User: The target is the AP complex subunit sigma from Saccharomycetales.

Target sequence: MAIQFLLALNRQGKTRVSKWYVNASDEEKWKTESQVHKLICSRDHKNQSNFVQFQSRKLVYKRYAGLFFCFCIDVQDNELSYLESIRLLVEVLDSYFNNVCELDLVFNFYKVSEVIDEMFLSGEIEETSKDVILQRVQETAKLD

Starting minibinder: SPKLSPEELKENIAYIFNQVVDIYLMFKKENSPDEARAFRRLLRRRFREFLRQHLPEGSEEARFYMDMFNRFLERLA

Predicted structure:
Amino acid sequence: MAIQFLLALNRQGKTRVSKWYVNASDEEKWKTESQVHKLICSRDHKNQSNFVQFQSRKLVYKRYAGLFFCFCIDVQDNELSYLESIRLLVEVLDSYFNNVCELDLVFNFYKVSEVIDEMFLSGEIEETSKDVILQRVQETAKLD
Amino acid sequence: SPKLSPEELKENIAYIFNQVVDIYLMFKKENSPDEARAFRRLLRRRFREFLRQHLPEGSEEARFYMDMFNRFLERLA
Repeated sequence: MAIQFLLALNRQGKTRVSKWYVNASDEEKWKTESQVHKLICSRDHKNQSNFVQFQSRKLVYKRYAGLFFCFCIDVQDNELSYLESIRLLVEVLDSYFNNVCELDLVFNFYKVSEVIDEMFLSGEIEETSKDVILQRVQETAKLD
Repeated sequence: SPKLSPEELKENIAYIFNQVVDIYLMFKKENSPDEARAFRRLLRRRFREFLRQHLPEGSEEARFYMDMFNRFLERLA
């Protein structure tokens, strides 16, 4: 069970985070990100689930303020587990940045990438403890 | 590691510049000139903080990148 990619998009479809665990050209990534944005931003979040079919896979997404966090998973993967992983990611970022905002993703995306790498290894869920993730990311910052 | 190799640092800076273009222009369109000016000050502070994480404080390279960012924002103003 592995995510294909993870995205954070704003309301206008601009990518703030893009993490891919499968090979794709820059053109393919740009096209896919645009397609994902169009698909999830047109949905009525009150009347439609946080899960939608995308090509031969599934998207799990959740809006947090002005950002959509989106995972692309296999059809047999547990959607609820990945929705919880989105919540965990945002919760870790909130703790690390003291109420995370879009500018934190822009100016500190390398740290955001580090958090993601602690949570996922080759797209597989690796760590689910907020405190462990934060400790590992904060320990790396101390060594600098 | 400090953190980013010189090549990775350049990539991160290019990423930041590209992202700032749309963030600032959208903000400017929806806000007053005084608010846009305050937002440019915030963006400068955030970039300075980013540079401090990866380059020695007061280094020639840090001043070079900070100067580039300042001129970049003035072009967008």

Advisor: Every structure and effect on binding here is a model's prediction, presumably a reasonable guess, and none is a measurement.

User: What happens with Lys3Ser, Tyr15Phe and Asp22Phe in the binder?

Advisor: Lys3 grazes target Asp144. Tyr15 lies against target Val106 and Phe109 and hydrogen-bonds to the backbone of target Arg16, whose side chain forms a salt bridge with binder Asp22. The design ranks worse. Both phenylalanines touch the target, but the hydrogen bond and salt bridge disappear, and either loss could be responsible.

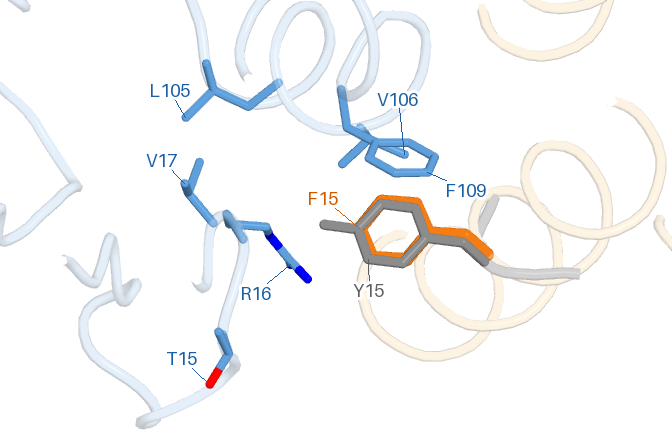
Tyr15Phe near target Arg16, Val106 and Phe109, with the old side chain gray, the new one orange and target residues blue. Dashes in these pictures mark polar contacts in a single prediction; the text goes by what most predictions agree on, which may be fewer bonds.

User: How about Ile23Arg, Arg46Tyr and Phe50Tyr?

Advisor: Ile23 touches target Arg16, Leu103 and Val106, Arg46 pairs with target Asp104, and Phe50 meets target Tyr110. These substitutions are predicted to weaken binding. Arg23 pairs with target Glu102 and Tyr46 hydrogen-bonds to Asp104, while Tyr50 shifts to target Phe107. That may not repay the loss of Ile23's nonpolar contacts and the original salt bridge.

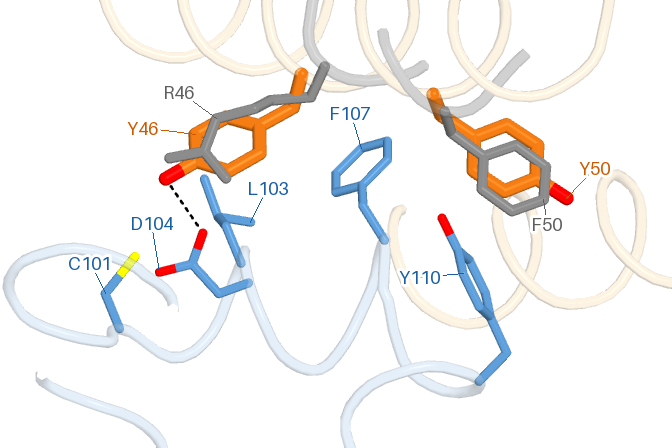
Arg46Tyr and Phe50Tyr with target Asp104, Phe107 and Tyr110.

User: And Lys3Arg alone?

Advisor: Lys3, in the binder's opening loop, only brushes target Asp144. The design ranks about the same. Arginine makes fuller contact there but carries the same charge, so the starting design remains the running best.

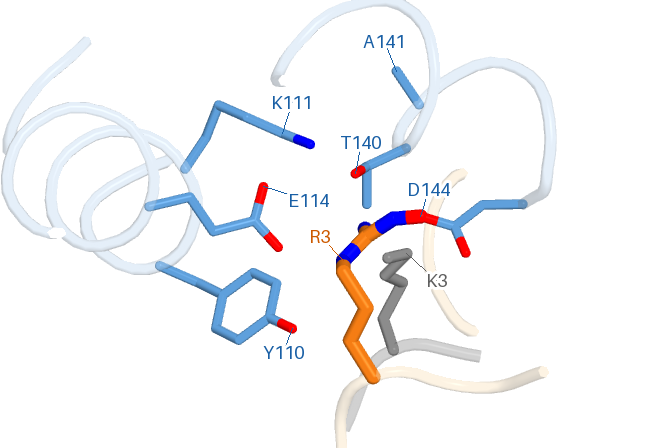
Lys3Arg near target Asp144.

User: What does Tyr15Arg do?

Advisor: Tyr15, on the first helix, touches target Val106, Phe109 and the Arg16 backbone. The substitution is predicted to strengthen binding, and this becomes the running best. Arginine keeps the hydrogen bond and the Phe109 contact while leaving Val106. Its long, charged side chain may suit a backbone carbonyl beside an aromatic ring, though the contacts alone don't explain the gain.

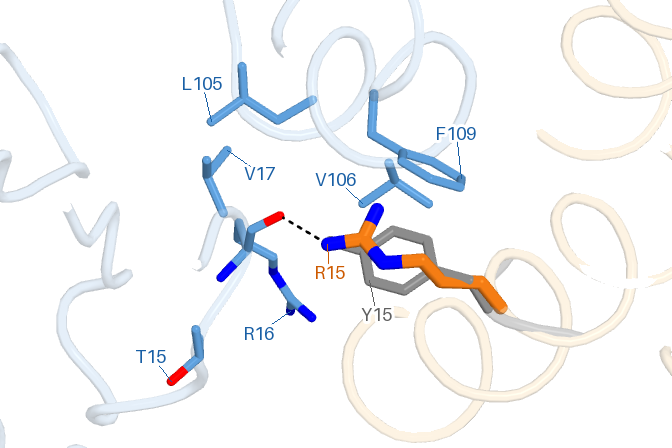
Tyr15Arg with target Arg16, Val106 and Phe109.

User: What about Lys3Arg, Met26His and Phe50Met together?

Advisor: Lys3 skims target Asp144, Met26 rests on target Gln12, and Phe50 now only grazes target Phe107 and Tyr110. The design ranks better, and all three carry forward. Their contacts change little, although binder Asn12 gains Tyr110. Lys3Arg was neutral alone, which hints at the other two, but the cause is unclear.

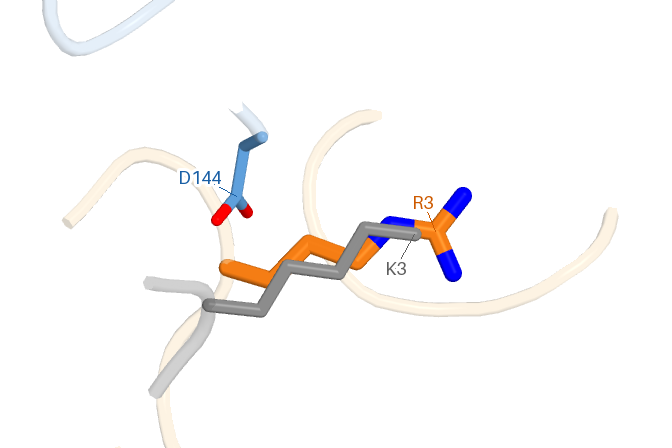
Lys3Arg beside target Asp144.

User: And Leu42Glu?

Advisor: Leu42, on the second helix, leans on target Leu103. Predicted binding is essentially unchanged, and the running best stays. Glutamate loses that contact, but binder Arg46 now reaches Leu103 and may compensate.

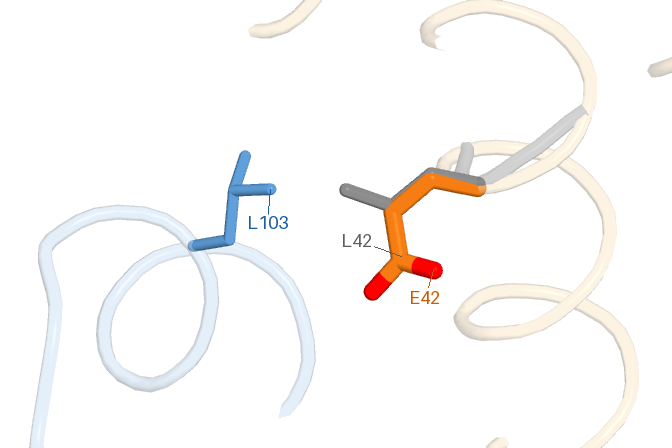
Leu42Glu with target Leu103.

User: How does Ile13Val fare?

Advisor: Ile13 is on the first helix, without lasting target contact. The design is about as likely to bind, by the model, and isn't kept. Valine also stays clear, so trimming one carbon probably matters little.

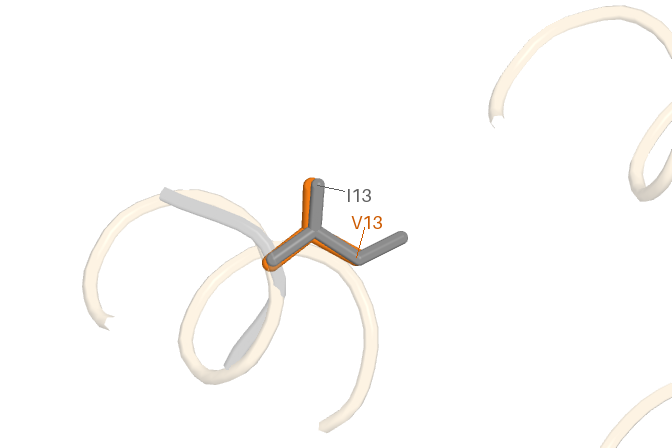
Ile13Val, with no target residue close enough to draw.

User: What about Pro2Arg, Asn18Arg and Asp22Glu?

Advisor: Pro2 touches target Ala141 and Asp144, Asn18 has no regular partner, and Asp22 contacts target Lys14 and Arg16. This ranks level with the running best, which stays. Arg2 meets target Thr140 and makes a backbone hydrogen bond to Asp144, while Arg18 stays unengaged. Glu22 preserves the salt bridge, suggesting either acid can serve.

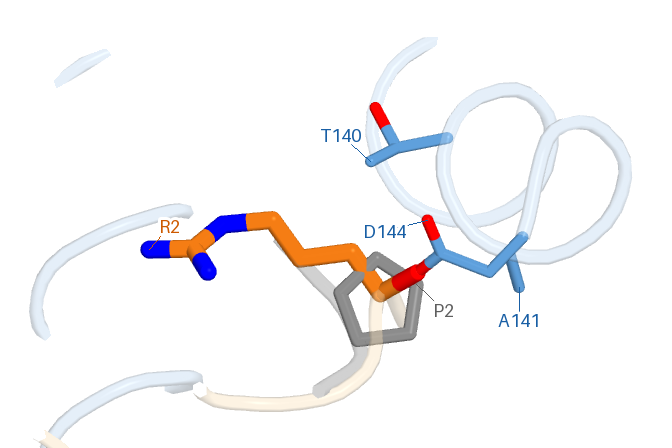
Pro2Arg with target Thr140, Ala141 and Asp144.

User: And Pro2Tyr?

Advisor: Pro2 sits against Ala141 and Asp144 at the target's tail. No real change in binding is predicted, so proline stays. Tyrosine reaches target Glu114, Thr140 and Asp144, but binder Arg15 loses its hydrogen bond and binder Asn12 leaves target Phe109, perhaps cancelling any benefit.

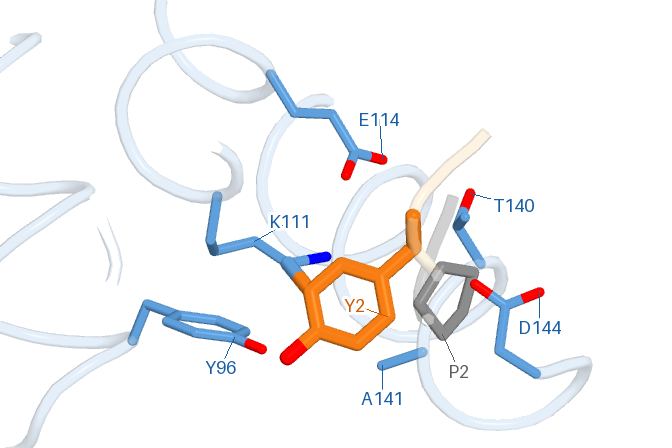
Pro2Tyr with target Glu114, Thr140 and Asp144.

User: What does Arg15Gln do?

Advisor: Arg15 links the target's Arg16 backbone and Phe109. The design is expected to be a much weaker binder. Glutamine holds neither contact, probably because it is too short to span the gap that tyrosine and arginine both cross.

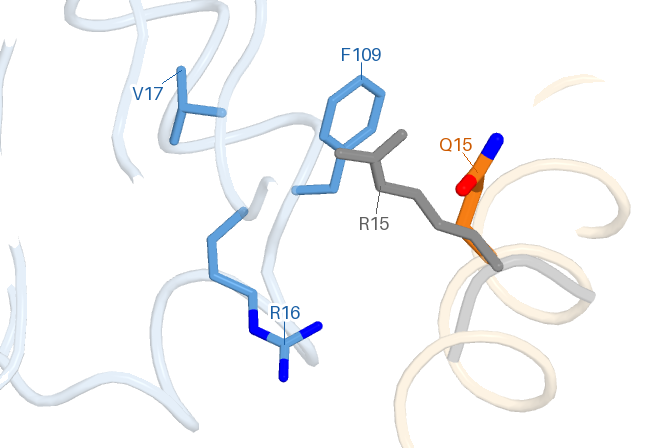
Arg15Gln near target Arg16 and Phe109.

User: And Asp22Phe by itself?

Advisor: Asp22, on the first helix, lies against target Lys14 and pairs with target Arg16. The design ranks far worse. Phenylalanine just skims Lys14, and both the salt bridge and binder Arg15's hydrogen bond vanish. A nonpolar ring seems a poor partner for two positive side chains.

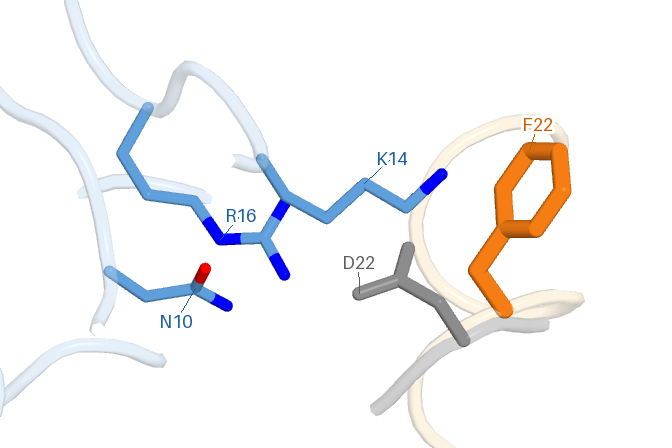
Asp22Phe with target Asn10, Lys14 and Arg16.

User: How about Glu8Lys, Ile16Val and Asp22Asn?

Advisor: Glu8 touches target Tyr110, Ile16 touches target Phe107, and Asp22 engages target Lys14 and Arg16. By the model, this is far less likely to bind. Lys8 and Val16 keep their partners, but neutral Asn22 retains only Lys14. The missing salt bridge is a plausible cause, though the other substitutions may contribute.

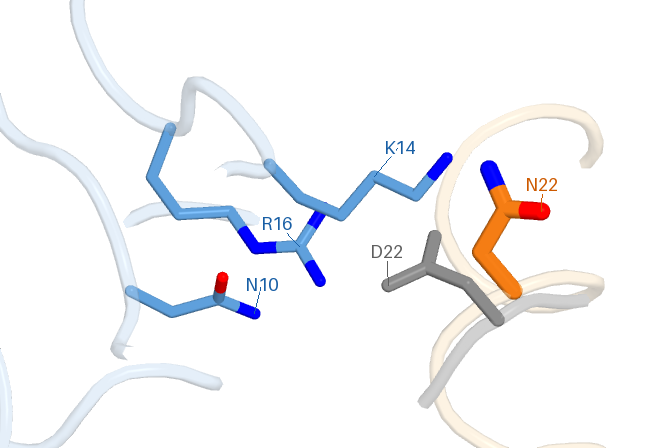
Asp22Asn with target Asn10, Lys14 and Arg16.

User: What happens with Phe39Asn?

Advisor: Phe39, on the second helix, lightly touches target Leu103. The substitution is predicted to weaken binding greatly. Asparagine loses that touch, which hardly explains so large a drop. The ring may support the binder's own helix packing, and asparagine is also a poor helix former.

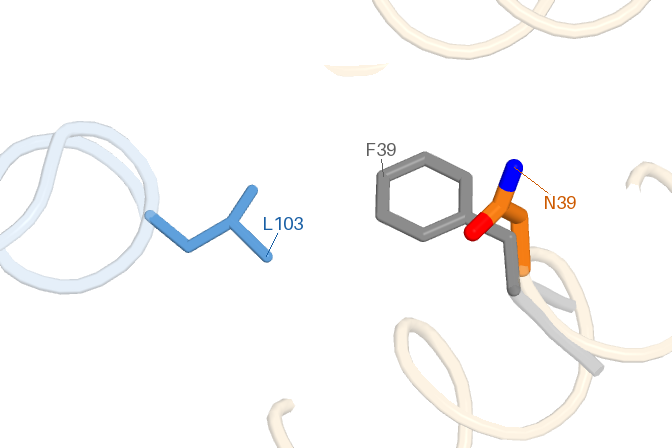
Phe39Asn near target Leu103.

User: And Asp22Gln?

Advisor: Asp22 offers a negative charge to target Lys14 and Arg16. The design ranks worse. Glutamine still touches Lys14 but cannot form the salt bridge. Since similarly sized glutamate was tolerated in combination, charge appears to matter more than length.

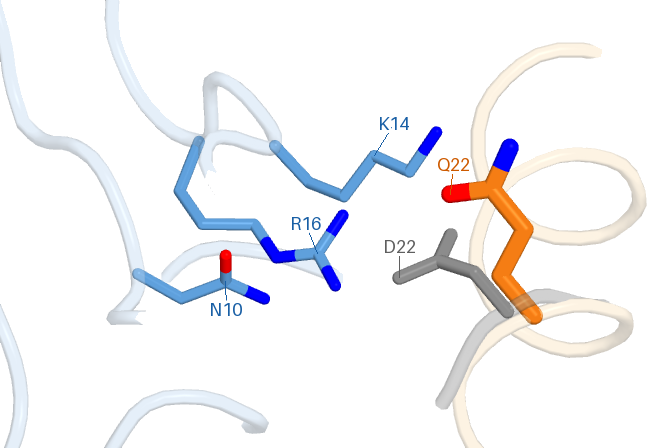
Asp22Gln with target Asn10, Lys14 and Arg16.

User: What about Val20Trp, His26Gln and Gln53Leu?

Advisor: Val20 meets target Phe107, His26 meets target Gln12, and Gln53 hydrogen-bonds to target Asn108. A far weaker binder is expected. Trp20 still touches Phe107, but Gln26 and Leu53 lose their partners, and binder Asp22 leaves target Lys14. Crowding by tryptophan or the lost polar contacts could be responsible.

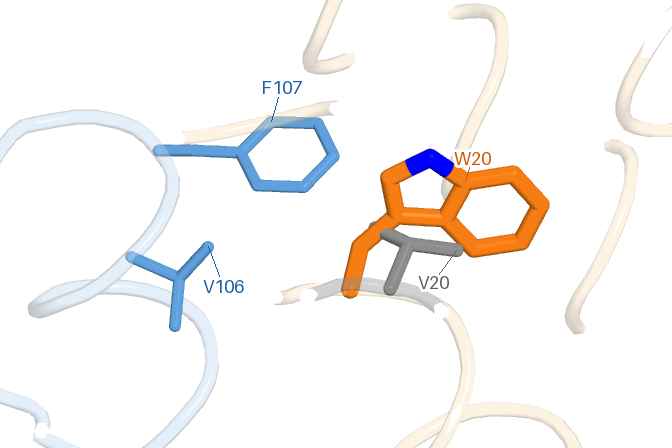
Val20Trp with target Val106 and Phe107.

User: And Val20Ala, Asp22Glu and Leu42Phe?

Advisor: These positions contact target Phe107, the Lys14 and Arg16 pair, and Leu103, respectively. The design is less likely to bind, by the model. All three keep their partners, but binder Arg15 loses its hydrogen bond and binder Asn12 leaves target Tyr110. Resizing the nonpolar side chains may disturb the fit, though no substitution can be singled out.

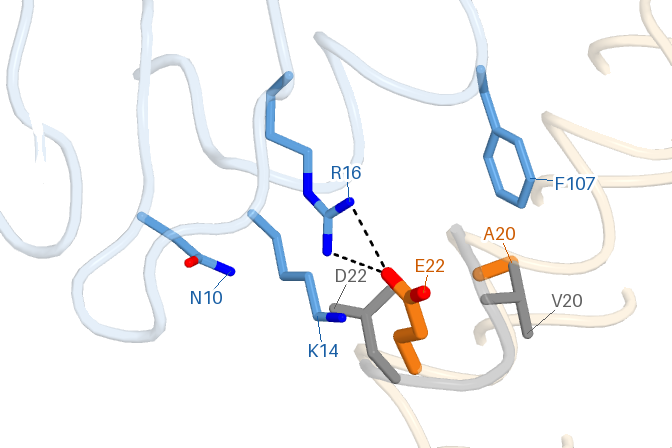
Asp22Glu and Val20Ala with target Lys14, Arg16 and Phe107.

User: How does Glu11Met fare?

Advisor: Glu11, on the first helix, hydrogen-bonds to target Tyr110. It ranks about equal, leaving the running best in place. Methionine only brushes that ring, so the hydrogen bond appears dispensable.

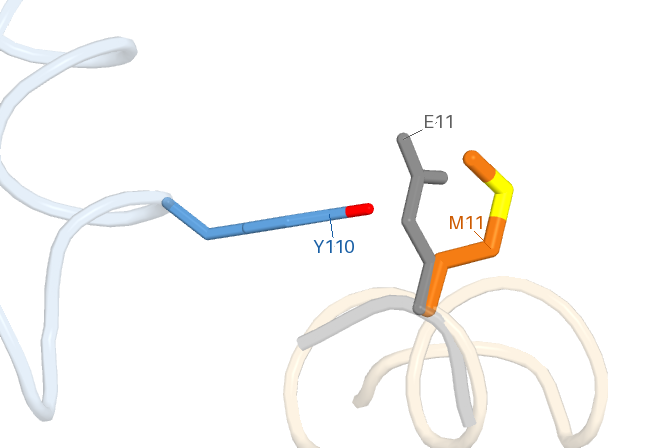
Glu11Met beside target Tyr110.

User: What about Pro2Arg, Asn12Phe and Met68Arg?

Advisor: Pro2 touches target Ala141 and Asp144, Asn12 lies against target Phe109 and Tyr110, and Met68, on the third helix, has no lasting target contact. The combination is predicted to strengthen binding and becomes the running best. Phe12 adds target Phe107 to its partners, the backbones of binder Ser1 and Arg2 hydrogen-bond to Asp144, and Arg68 stays unengaged. A ring among three aromatic side chains is an appealing explanation, but Asn12Phe is never tested alone.

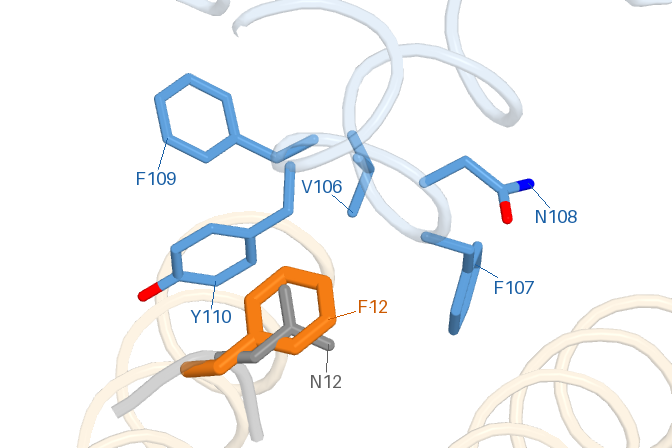
Asn12Phe with target Phe107, Phe109 and Tyr110.

User: Which design is best overall?

Advisor: That last one, which ranks far better than the start and has a confidently predicted interface. It carries Pro2Arg, Lys3Arg, Asn12Phe, Tyr15Arg, Met26His, Phe50Met and Met68Arg.

Final sequence: SRRLSPEELKEFIARIFNQVVDIYLHFKKENSPDEARAFRRLLRRRFREMLRQHLPEGSEEARFYMDRFNRFLERLA

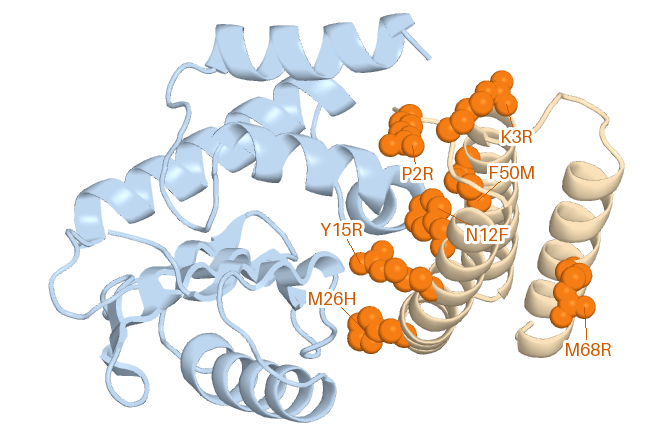
The final complex, with the target pale blue, the binder pale orange and side chains that differ from the start as orange spheres.

User: So what does this target want from a binder?

Advisor: The predictions favor nonpolar cover for the target's helical patch of Leu103, Val106, Phe107, Phe109 and Tyr110. Binder Ile16, Ile23, Leu43 and Phe47 supply it, along with Phe12, whose individual benefit is uncertain. Phe39 is favored too, possibly for the fold.

Beside that patch, they favor an acid at binder position 22 to pair with target Arg16, and a long hydrogen-bond donor at 15, with arginine the best tried. Binder Gln19, Arg46 and Gln53 add polar links to the target's Thr15 backbone, Asp104 and Asn108, though none is tested alone. Binder positions 2, 3, 11, 13 and 42 tolerate some change.

The substitutions to avoid are uncharged residues at 22, glutamine at 15 and asparagine at 39. Resizing Val20 or putting a charge at 23 also looks risky, though that evidence comes only from combined substitutions.